# Reading a nanobody's interface with a DUF4258 protein

The target is a bacterial DUF4258 domain-containing protein: MHELNPEAAATFIRDILTDRHRGSISFTKHARKQMALRGYTTQDVIHILGSGMVMDKDLKPNGQLHCRVEGRDLDGDMGIVVTAILDESRLLVITVLGGT

The starting binder is a 122-residue nanobody: QVQLQESGGGLVQAGGSLRLSCAAAGRTDNILSVGWFRQAPGKEREFVGTMLSFNGKAYYADSVKGRFIISRDNAKNTVYLQMNSLKPEDTAVYYCAARAYSSSTGGGTIYWGQGTQVTVSS

In silico complex, binder last:
Amino acid sequence: MHELNPEAAATFIRDILTDRHRGSISFTKHARKQMALRGYTTQDVIHILGSGMVMDKDLKPNGQLHCRVEGRDLDGDMGIVVTAILDESRLLVITVLGGT
Amino acid sequence: QVQLQESGGGLVQAGGSLRLSCAAAGRTDNILSVGWFRQAPGKEREFVGTMLSFNGKAYYADSVKGRFIISRDNAKNTVYLQMNSLKPEDTAVYYCAARAYSSSTGGGTIYWGQGTQVTVSS
């Protein structure tokens, strides 16, 4: 009961994104800079997070679960979003990366 | 699929303590959280507390904060509810519930245990 499989981690992320009452997403300064460089809007990031696959997970000492999510942006191009699951209701986007 | 089995319910005097267990069987790497709910006669089921699987942090309803503690033993796939300073209003059937990914729905599904009775006498 301590390690999430990729599908469960993706479900956790999607549950936060769809929680109209408590769900929230925030962005680091680094993530905002990388989004600007790629031409990504917040909506591109949310689309990748909501429809993508978790390709890697890393539980940090502070209790955050960092997930690498690969999916398609709103133009249909592949991208990678690195997000932290902070708790049951909060995501923090750490960075965005190019796809292959 | 997840199967849940509660145990540890019983009769206890007000001010006493009791520990409930929720043993999970089946695939457990798909569990997002395990929670406790309770239902008193003639009332709706109410949230007691939950624990997130990935980091083990627990969250509680205001009515039980400071008195109830959720813990886990990952080796036994078991979540516990330690109930301290029990009051007559804590009398209820206590249920554990797991929120888990299900491939048949493509999303989160809630699996319930059968419940265990806790009775707190004055």

The site spans the target's N-terminal tail, the helix that follows it, and nearby strands and loops. The binder's CDR1 loop meets the tail and helix, CDR2 sits among target L4, F12, L65, I85, D87 and E88, and CDR3 reaches helix residues E7, A8 and D15. Numbering is sequential along each chain and follows no antibody scheme.

All structures and binding effects here are computed, not measured, and may be mistaken. Each round makes substitutions in the current lead, the best binder so far.

## Around the target's tail

Does V34→W + G106→A make a better, worse or equivalent binder? A far worse one, by prediction. Binder V34 only grazes target M1, and binder G106 in CDR3 only grazes target R14. With both changed, no reliable binding arrangement emerges. Such faint contacts do not explain the drop, though the bulky tryptophan may disturb the nanobody's own packing.

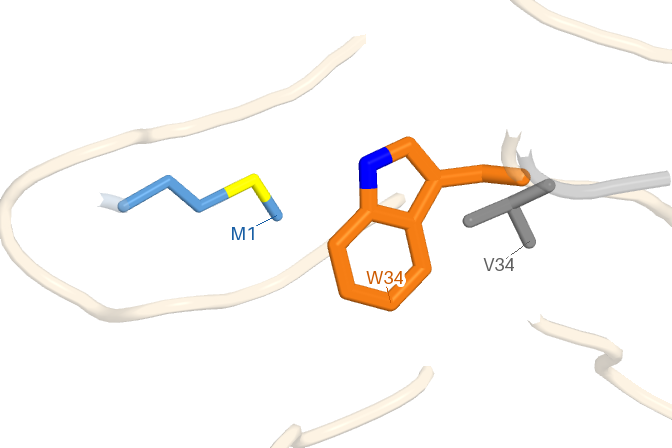
V34→W beside target M1, with the old side chain gray, the new one orange and the target blue. Only one of the repeated predictions is pictured each time, with dashes for its possible hydrogen bonds; only those that persist from model to model count as bonds in the text.

Which way does D29→V shift affinity? Sharply downward, according to the prediction. D29 in CDR1 rests against target N5 and makes two hydrogen bonds with it, one between backbones. The valine variant cannot be placed convincingly on the target. Valine has no polar side-chain group and branches close to the backbone, so it may spoil both the chemistry and the shape of this pairing.

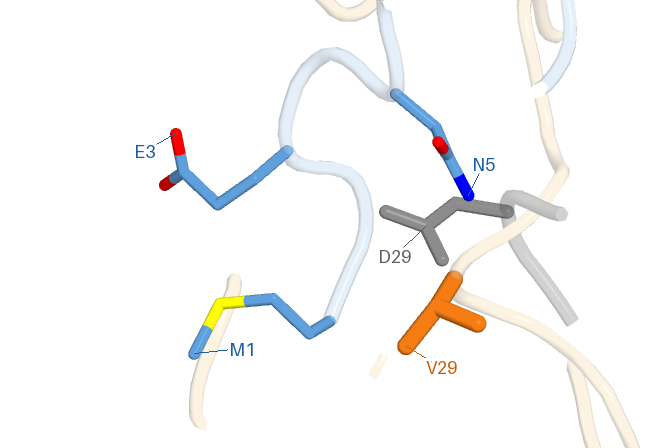
D29→V with target M1, E3 and N5.

## CDR2 beside target F12 and E88

A colleague thinks L52→Q binds more poorly than the current lead. Is that so? Yes, predicted binding is much poorer. Binder L52 lies against target F12, D87 and E88, whereas the glutamine variant has no dependable fit. Despite the two acidic neighbors, this position seems to need a nonpolar surface against the target's aromatic ring.

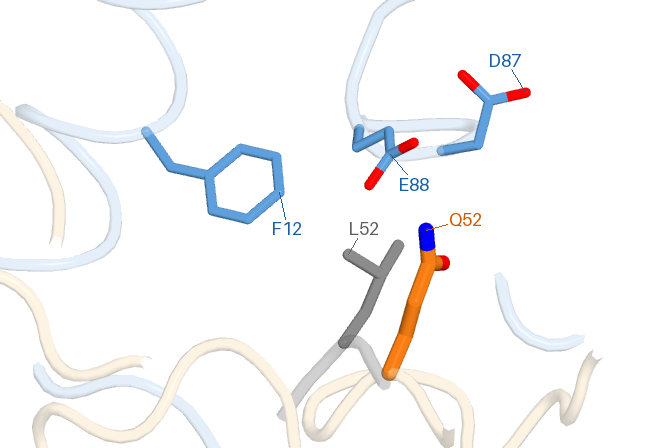
L52→Q with target F12, D87 and E88.

Should L52→I + Y59→Q be avoided? No, it boosts predicted binding, and this variant replaces the starting design as the current lead. Binder I52 keeps leucine's contacts with target F12, D87 and E88. Binder Y59 rests on target E88, while Q59 merely brushes target R22. Binder F54 also gains a contact with target L59. Isoleucine plausibly preserves the hydrophobic fit, but either substitution could account for the gain.

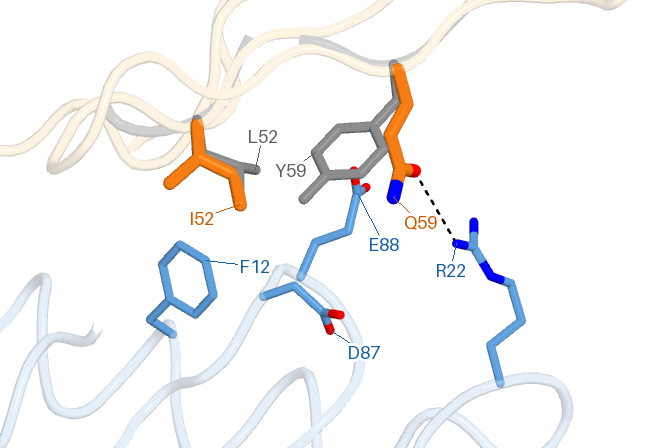
L52→I + Y59→Q with target F12, R22, D87 and E88.

## Target N5 and the adjoining helix

Does D29→S + Q59→Y give the target a stronger partner? No, it is predicted to give a weaker one. Binder S29 keeps both hydrogen bonds to target N5 but loses aspartate's packing. Binder position 59 trades a faint touch on target R22 for one on D87.

Elsewhere, binder N30 gains a hydrogen bond to target N5 and binder V79 meets target M1, while binder F54 leaves target L59. The smaller serine, the restored tyrosine or both may be responsible.

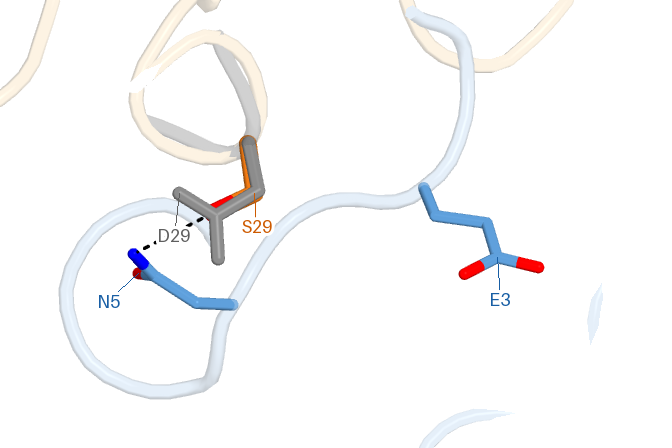
D29→S with target E3 and N5.

With L32→K + Y101→S, would the binder hold on more firmly? No, it is expected to hold far less firmly. Binder L32 covers target A8, T11 and F12, and binder Y101 covers target E7, A8 and T11. The variant yields no trustworthy complex. Putting a charge on this largely nonpolar helix face and removing an aromatic ring from it could each be costly.

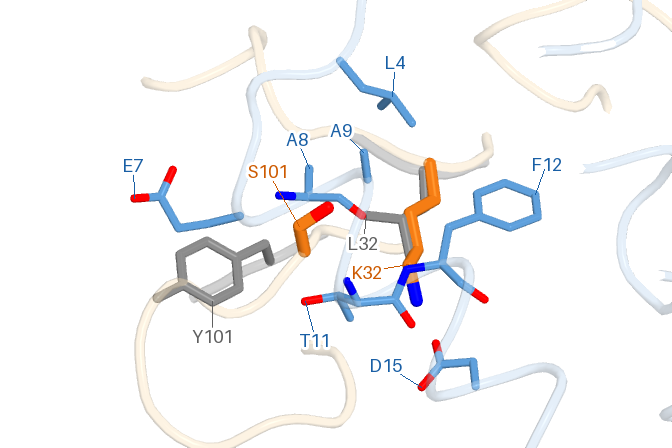
L32→K + Y101→S laid onto the earlier design's pose, with target residues including E7, A8, T11 and F12.

## The hydrophobic pocket and its rim

Is the binder better, worse or equivalent with F54→I + G107→Y? It is computed to be far worse. Binder F54 occupies a hydrophobic pocket formed by target L4, F12, L59, L65 and I85, while binder G107 skims target T11. The variant's position on the target is uncertain. Isoleucine may fill the pocket poorly, or tyrosine may crowd CDR3; this round cannot separate the two.

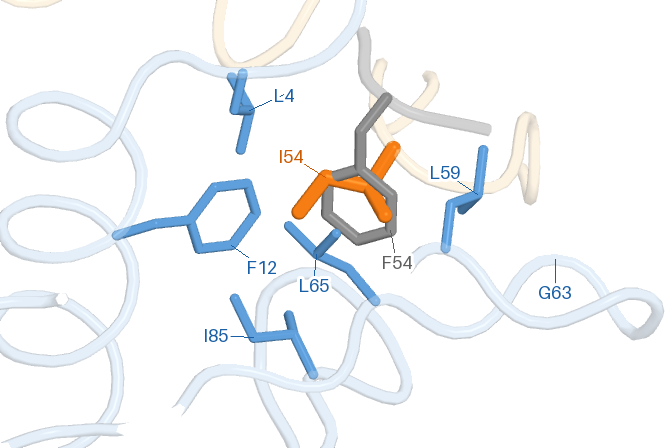
F54→I among target L4, F12, L59, G63, L65 and I85.

In which direction does S53→D move affinity? Downward, in the prediction. Binder S53 lightly touches target M1 and L4, and D53 is just as lightly engaged with M1 and H2. The larger change is in CDR1, where D29 loses all its contacts with target N5. New hydrogen bonds from binder N30 to target N5 and binder S33 to target E88 apparently do not compensate. The added charge may shift how the tail lies.

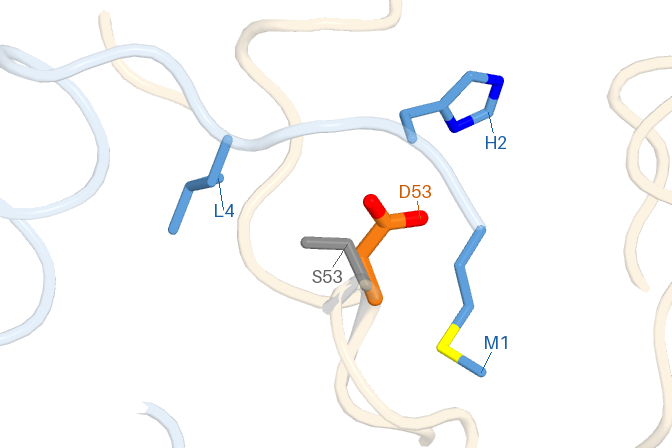
S53→D with target M1, H2 and L4.

Is a colleague justified in expecting poorer binding from D29→S + K57→R? No, modelled binding is comparable, and the current lead stays. Binder S29 retains only the backbone pairing with target N5, and binder R57 bonds to the backbone of target N62 just as lysine does. Binder N30 gains a hydrogen bond to target N5, binder I31 meets target M1, and binder F54 loses target L59.

Serine seems tolerable in this company, which hints that Q59→Y contributes to the drop in the earlier serine round.

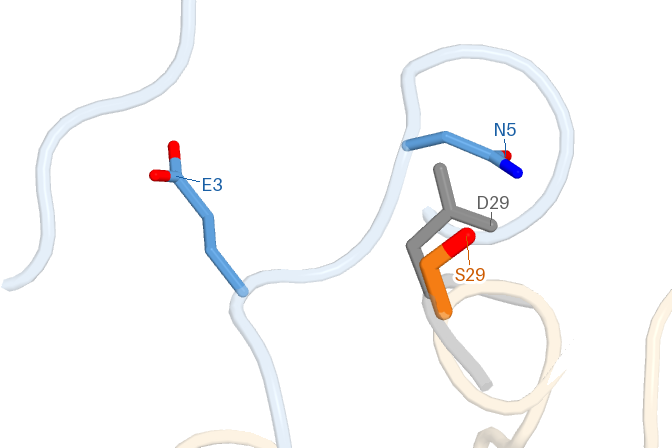
D29→S beside target E3 and N5.

Is F54→R + Y101→N a pair to avoid? Yes, predicted binding drops steeply. Binder F54 fills the pocket and binder Y101 lies on target E7, A8 and T11; without them, no credible complex forms. Arginine would bring a charge among hydrophobic side chains, and asparagine offers the helix much less surface than tyrosine. Either could do the damage.

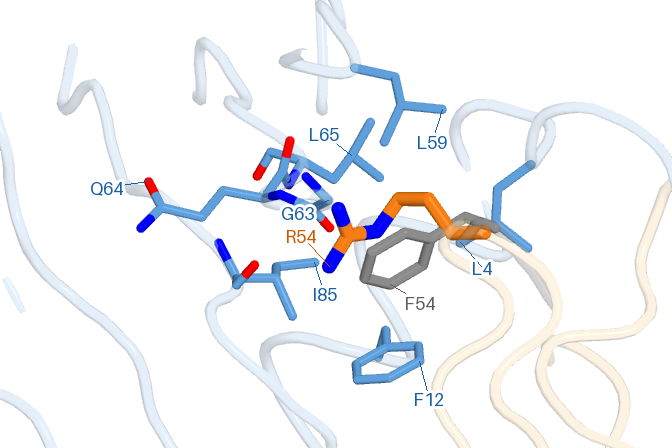
F54→R laid onto the earlier design's pose, with target residues including L4, F12, L59, L65 and I85.

Can F54→L offer the target a stronger partner? No, the prediction is for a much weaker one. The binder's ring contacts target L4, F12, L59, L65 and I85, but the leucine variant finds no convincing placement. This substitution stands alone and keeps the side chain nonpolar, so it suggests that the pocket needs phenylalanine's size or flat shape as well as its hydrophobicity.

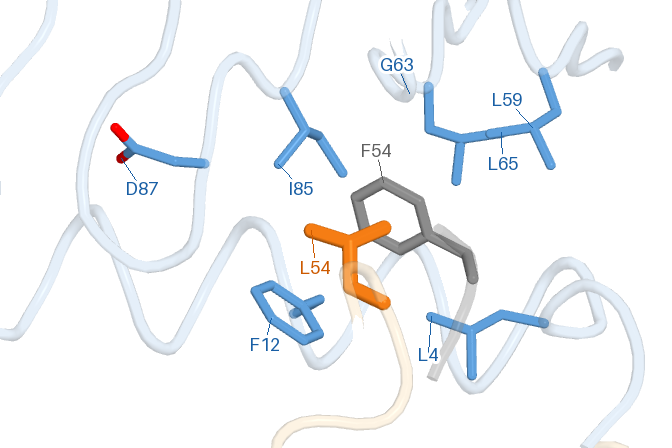
F54→L with target residues including L4, F12, L59, L65 and I85.

## CDR3 along the helix

Would the binder grip more firmly if it carried R27→S + G108→H? Yes, the predicted grip is firmer, and both substitutions join the current lead. Binder R27 only brushes target N5, and S27 has no lasting contact. Binder G108 skims target T11, whereas H108 rests against target D15 and hydrogen-bonds to it.

Histidine can donate a hydrogen bond to a carboxylate, making it a plausible source of the gain, but it is not tested alone and the tail contacts also change. Binder I31 and V79 meet target M1, and binder N30 gains a hydrogen bond to target N5 as binder D29 loses one.

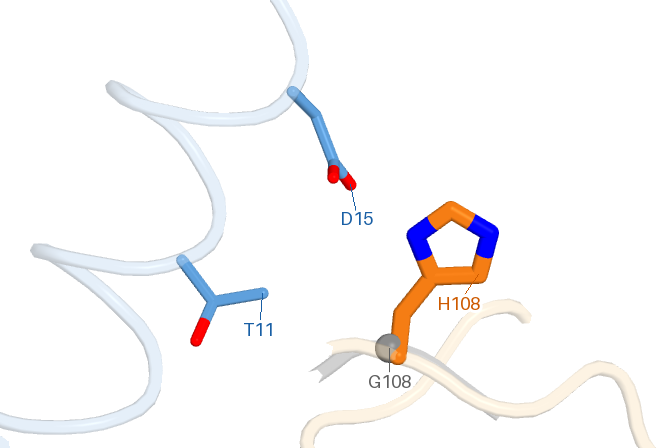
G108→H with target T11 and D15.

## CDR1 and CDR2 across the tail and strands

How does D29→Y + F54→V compare: better, worse or equivalent? Far worse, as modelled. Binder Y29 leans on target H2 in place of the backbone pairing with N5. Binder V54 reaches only target L65 in the pocket. Other contacts rearrange, with binder L32 losing target T11 and gaining L4. An underfilled pocket and a displaced tail probably both matter.

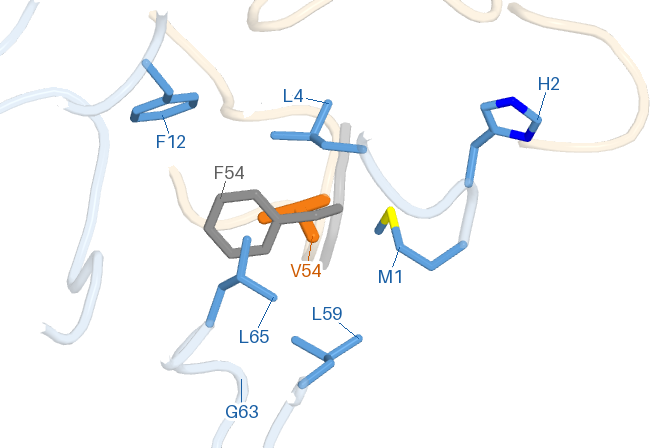
F54→V with target residues including L4, F12, L59 and L65.

Where does T28→I + I52→V take affinity? In neither direction; predicted affinity is about unchanged, and the pair is not carried forward. Binder T28 grazes target M1, while I28 rests on target H2. Binder V52 keeps the contacts with target F12, D87 and E88, suggesting that a smaller aliphatic side chain can serve.

Binder N55 gains a hydrogen bond to the backbone of target L86, but binder I31 loses target M1 and binder K57 approaches the similarly charged target R90. These effects may cancel.

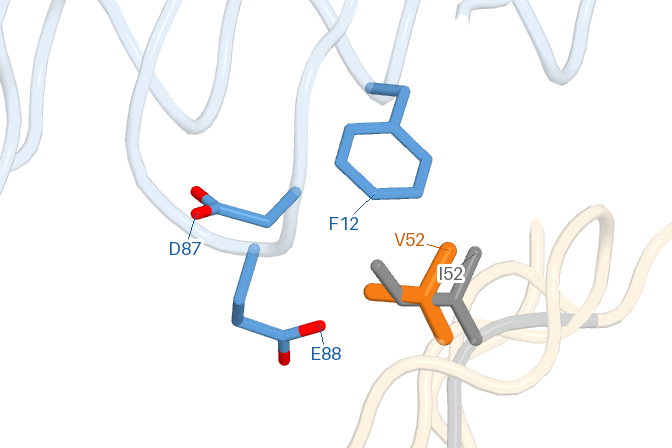
I52→V with target F12, D87 and E88.

Is it true, as a colleague suspects, that I52→Y + N55→S binds more poorly? Yes, far more poorly by prediction. Binder Y52 keeps target E88 but loses F12 and D87. Binder N55 nestles against target G63 and bonds to its backbone, whereas the shorter S55 makes no stable contact. The salt bridge from binder R99 to target E88 also disappears. Tyrosine may be too large or serine too short, and both could be true.

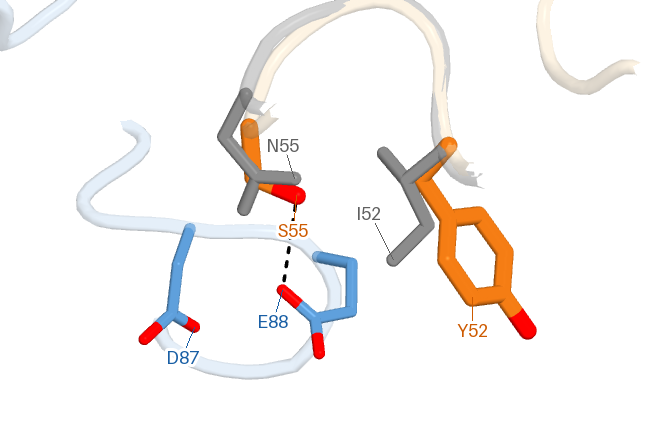
I52→Y + N55→S with target D87 and E88, the old binder laid onto the new pose.

Should N30→S be avoided? No, it improves predicted binding and is kept. Binder N30 hydrogen-bonds to target N5, while S30 only brushes target N5 and A8. Meanwhile, binder D29 recovers its additional hydrogen bond to N5. The two neighbors may compete for one partner, so that shortening residue 30 lets the aspartate engage more fully.

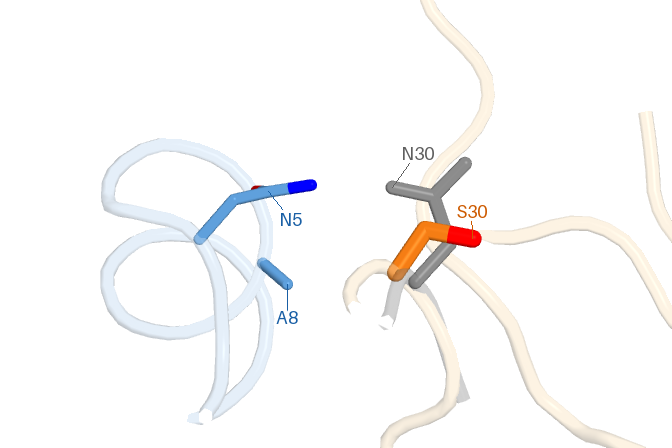
N30→S with target N5 and A8.

## The whole interface

The best design carries R27→S + N30→S + L52→I + Y59→Q + G108→H. Its interface is modelled with confidence, and it is predicted to bind far better than the starting nanobody.

Its sequence is: QVQLQESGGGLVQAGGSLRLSCAAAGSTDSILSVGWFRQAPGKEREFVGTMISFNGKAQYADSVKGRFIISRDNAKNTVYLQMNSLKPEDTAVYYCAARAYSSSTGGHTIYWGQGTQVTVSS

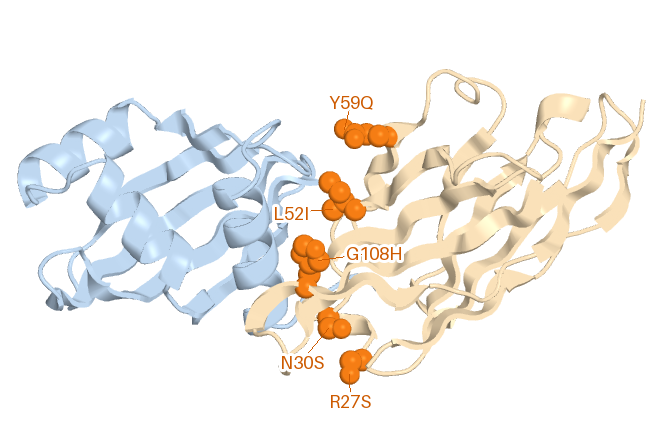
The final complex, with the target pale blue, the binder pale orange and the side chains that differ from the start as orange spheres.

The predictions favor a closely fitted hydrophobic center. Binder position 54 needs phenylalanine against target L4, F12, L65 and I85, and even leucine falls far short. Binder position 52 suits a branched aliphatic residue beside target F12. Binder L32 and Y101 cover the helix and appear worth keeping, although neither is changed alone.

Around that center, they favor well-placed polar groups: binder D29 on target N5 with a small serine at binder position 30, binder N55 and K57 on the backbone of target G63 and N62, binder R99 on target D15 and E88, and binder H108 on target D15. Of these, only positions 29 and 30 are tested individually.

They argue against valine at binder position 29, glutamine at 52, aspartate at 53 and every replacement tried at 54. Tryptophan at 34, tyrosine at 52 and lysine at 32 are also suspect, on the weaker evidence of paired substitutions.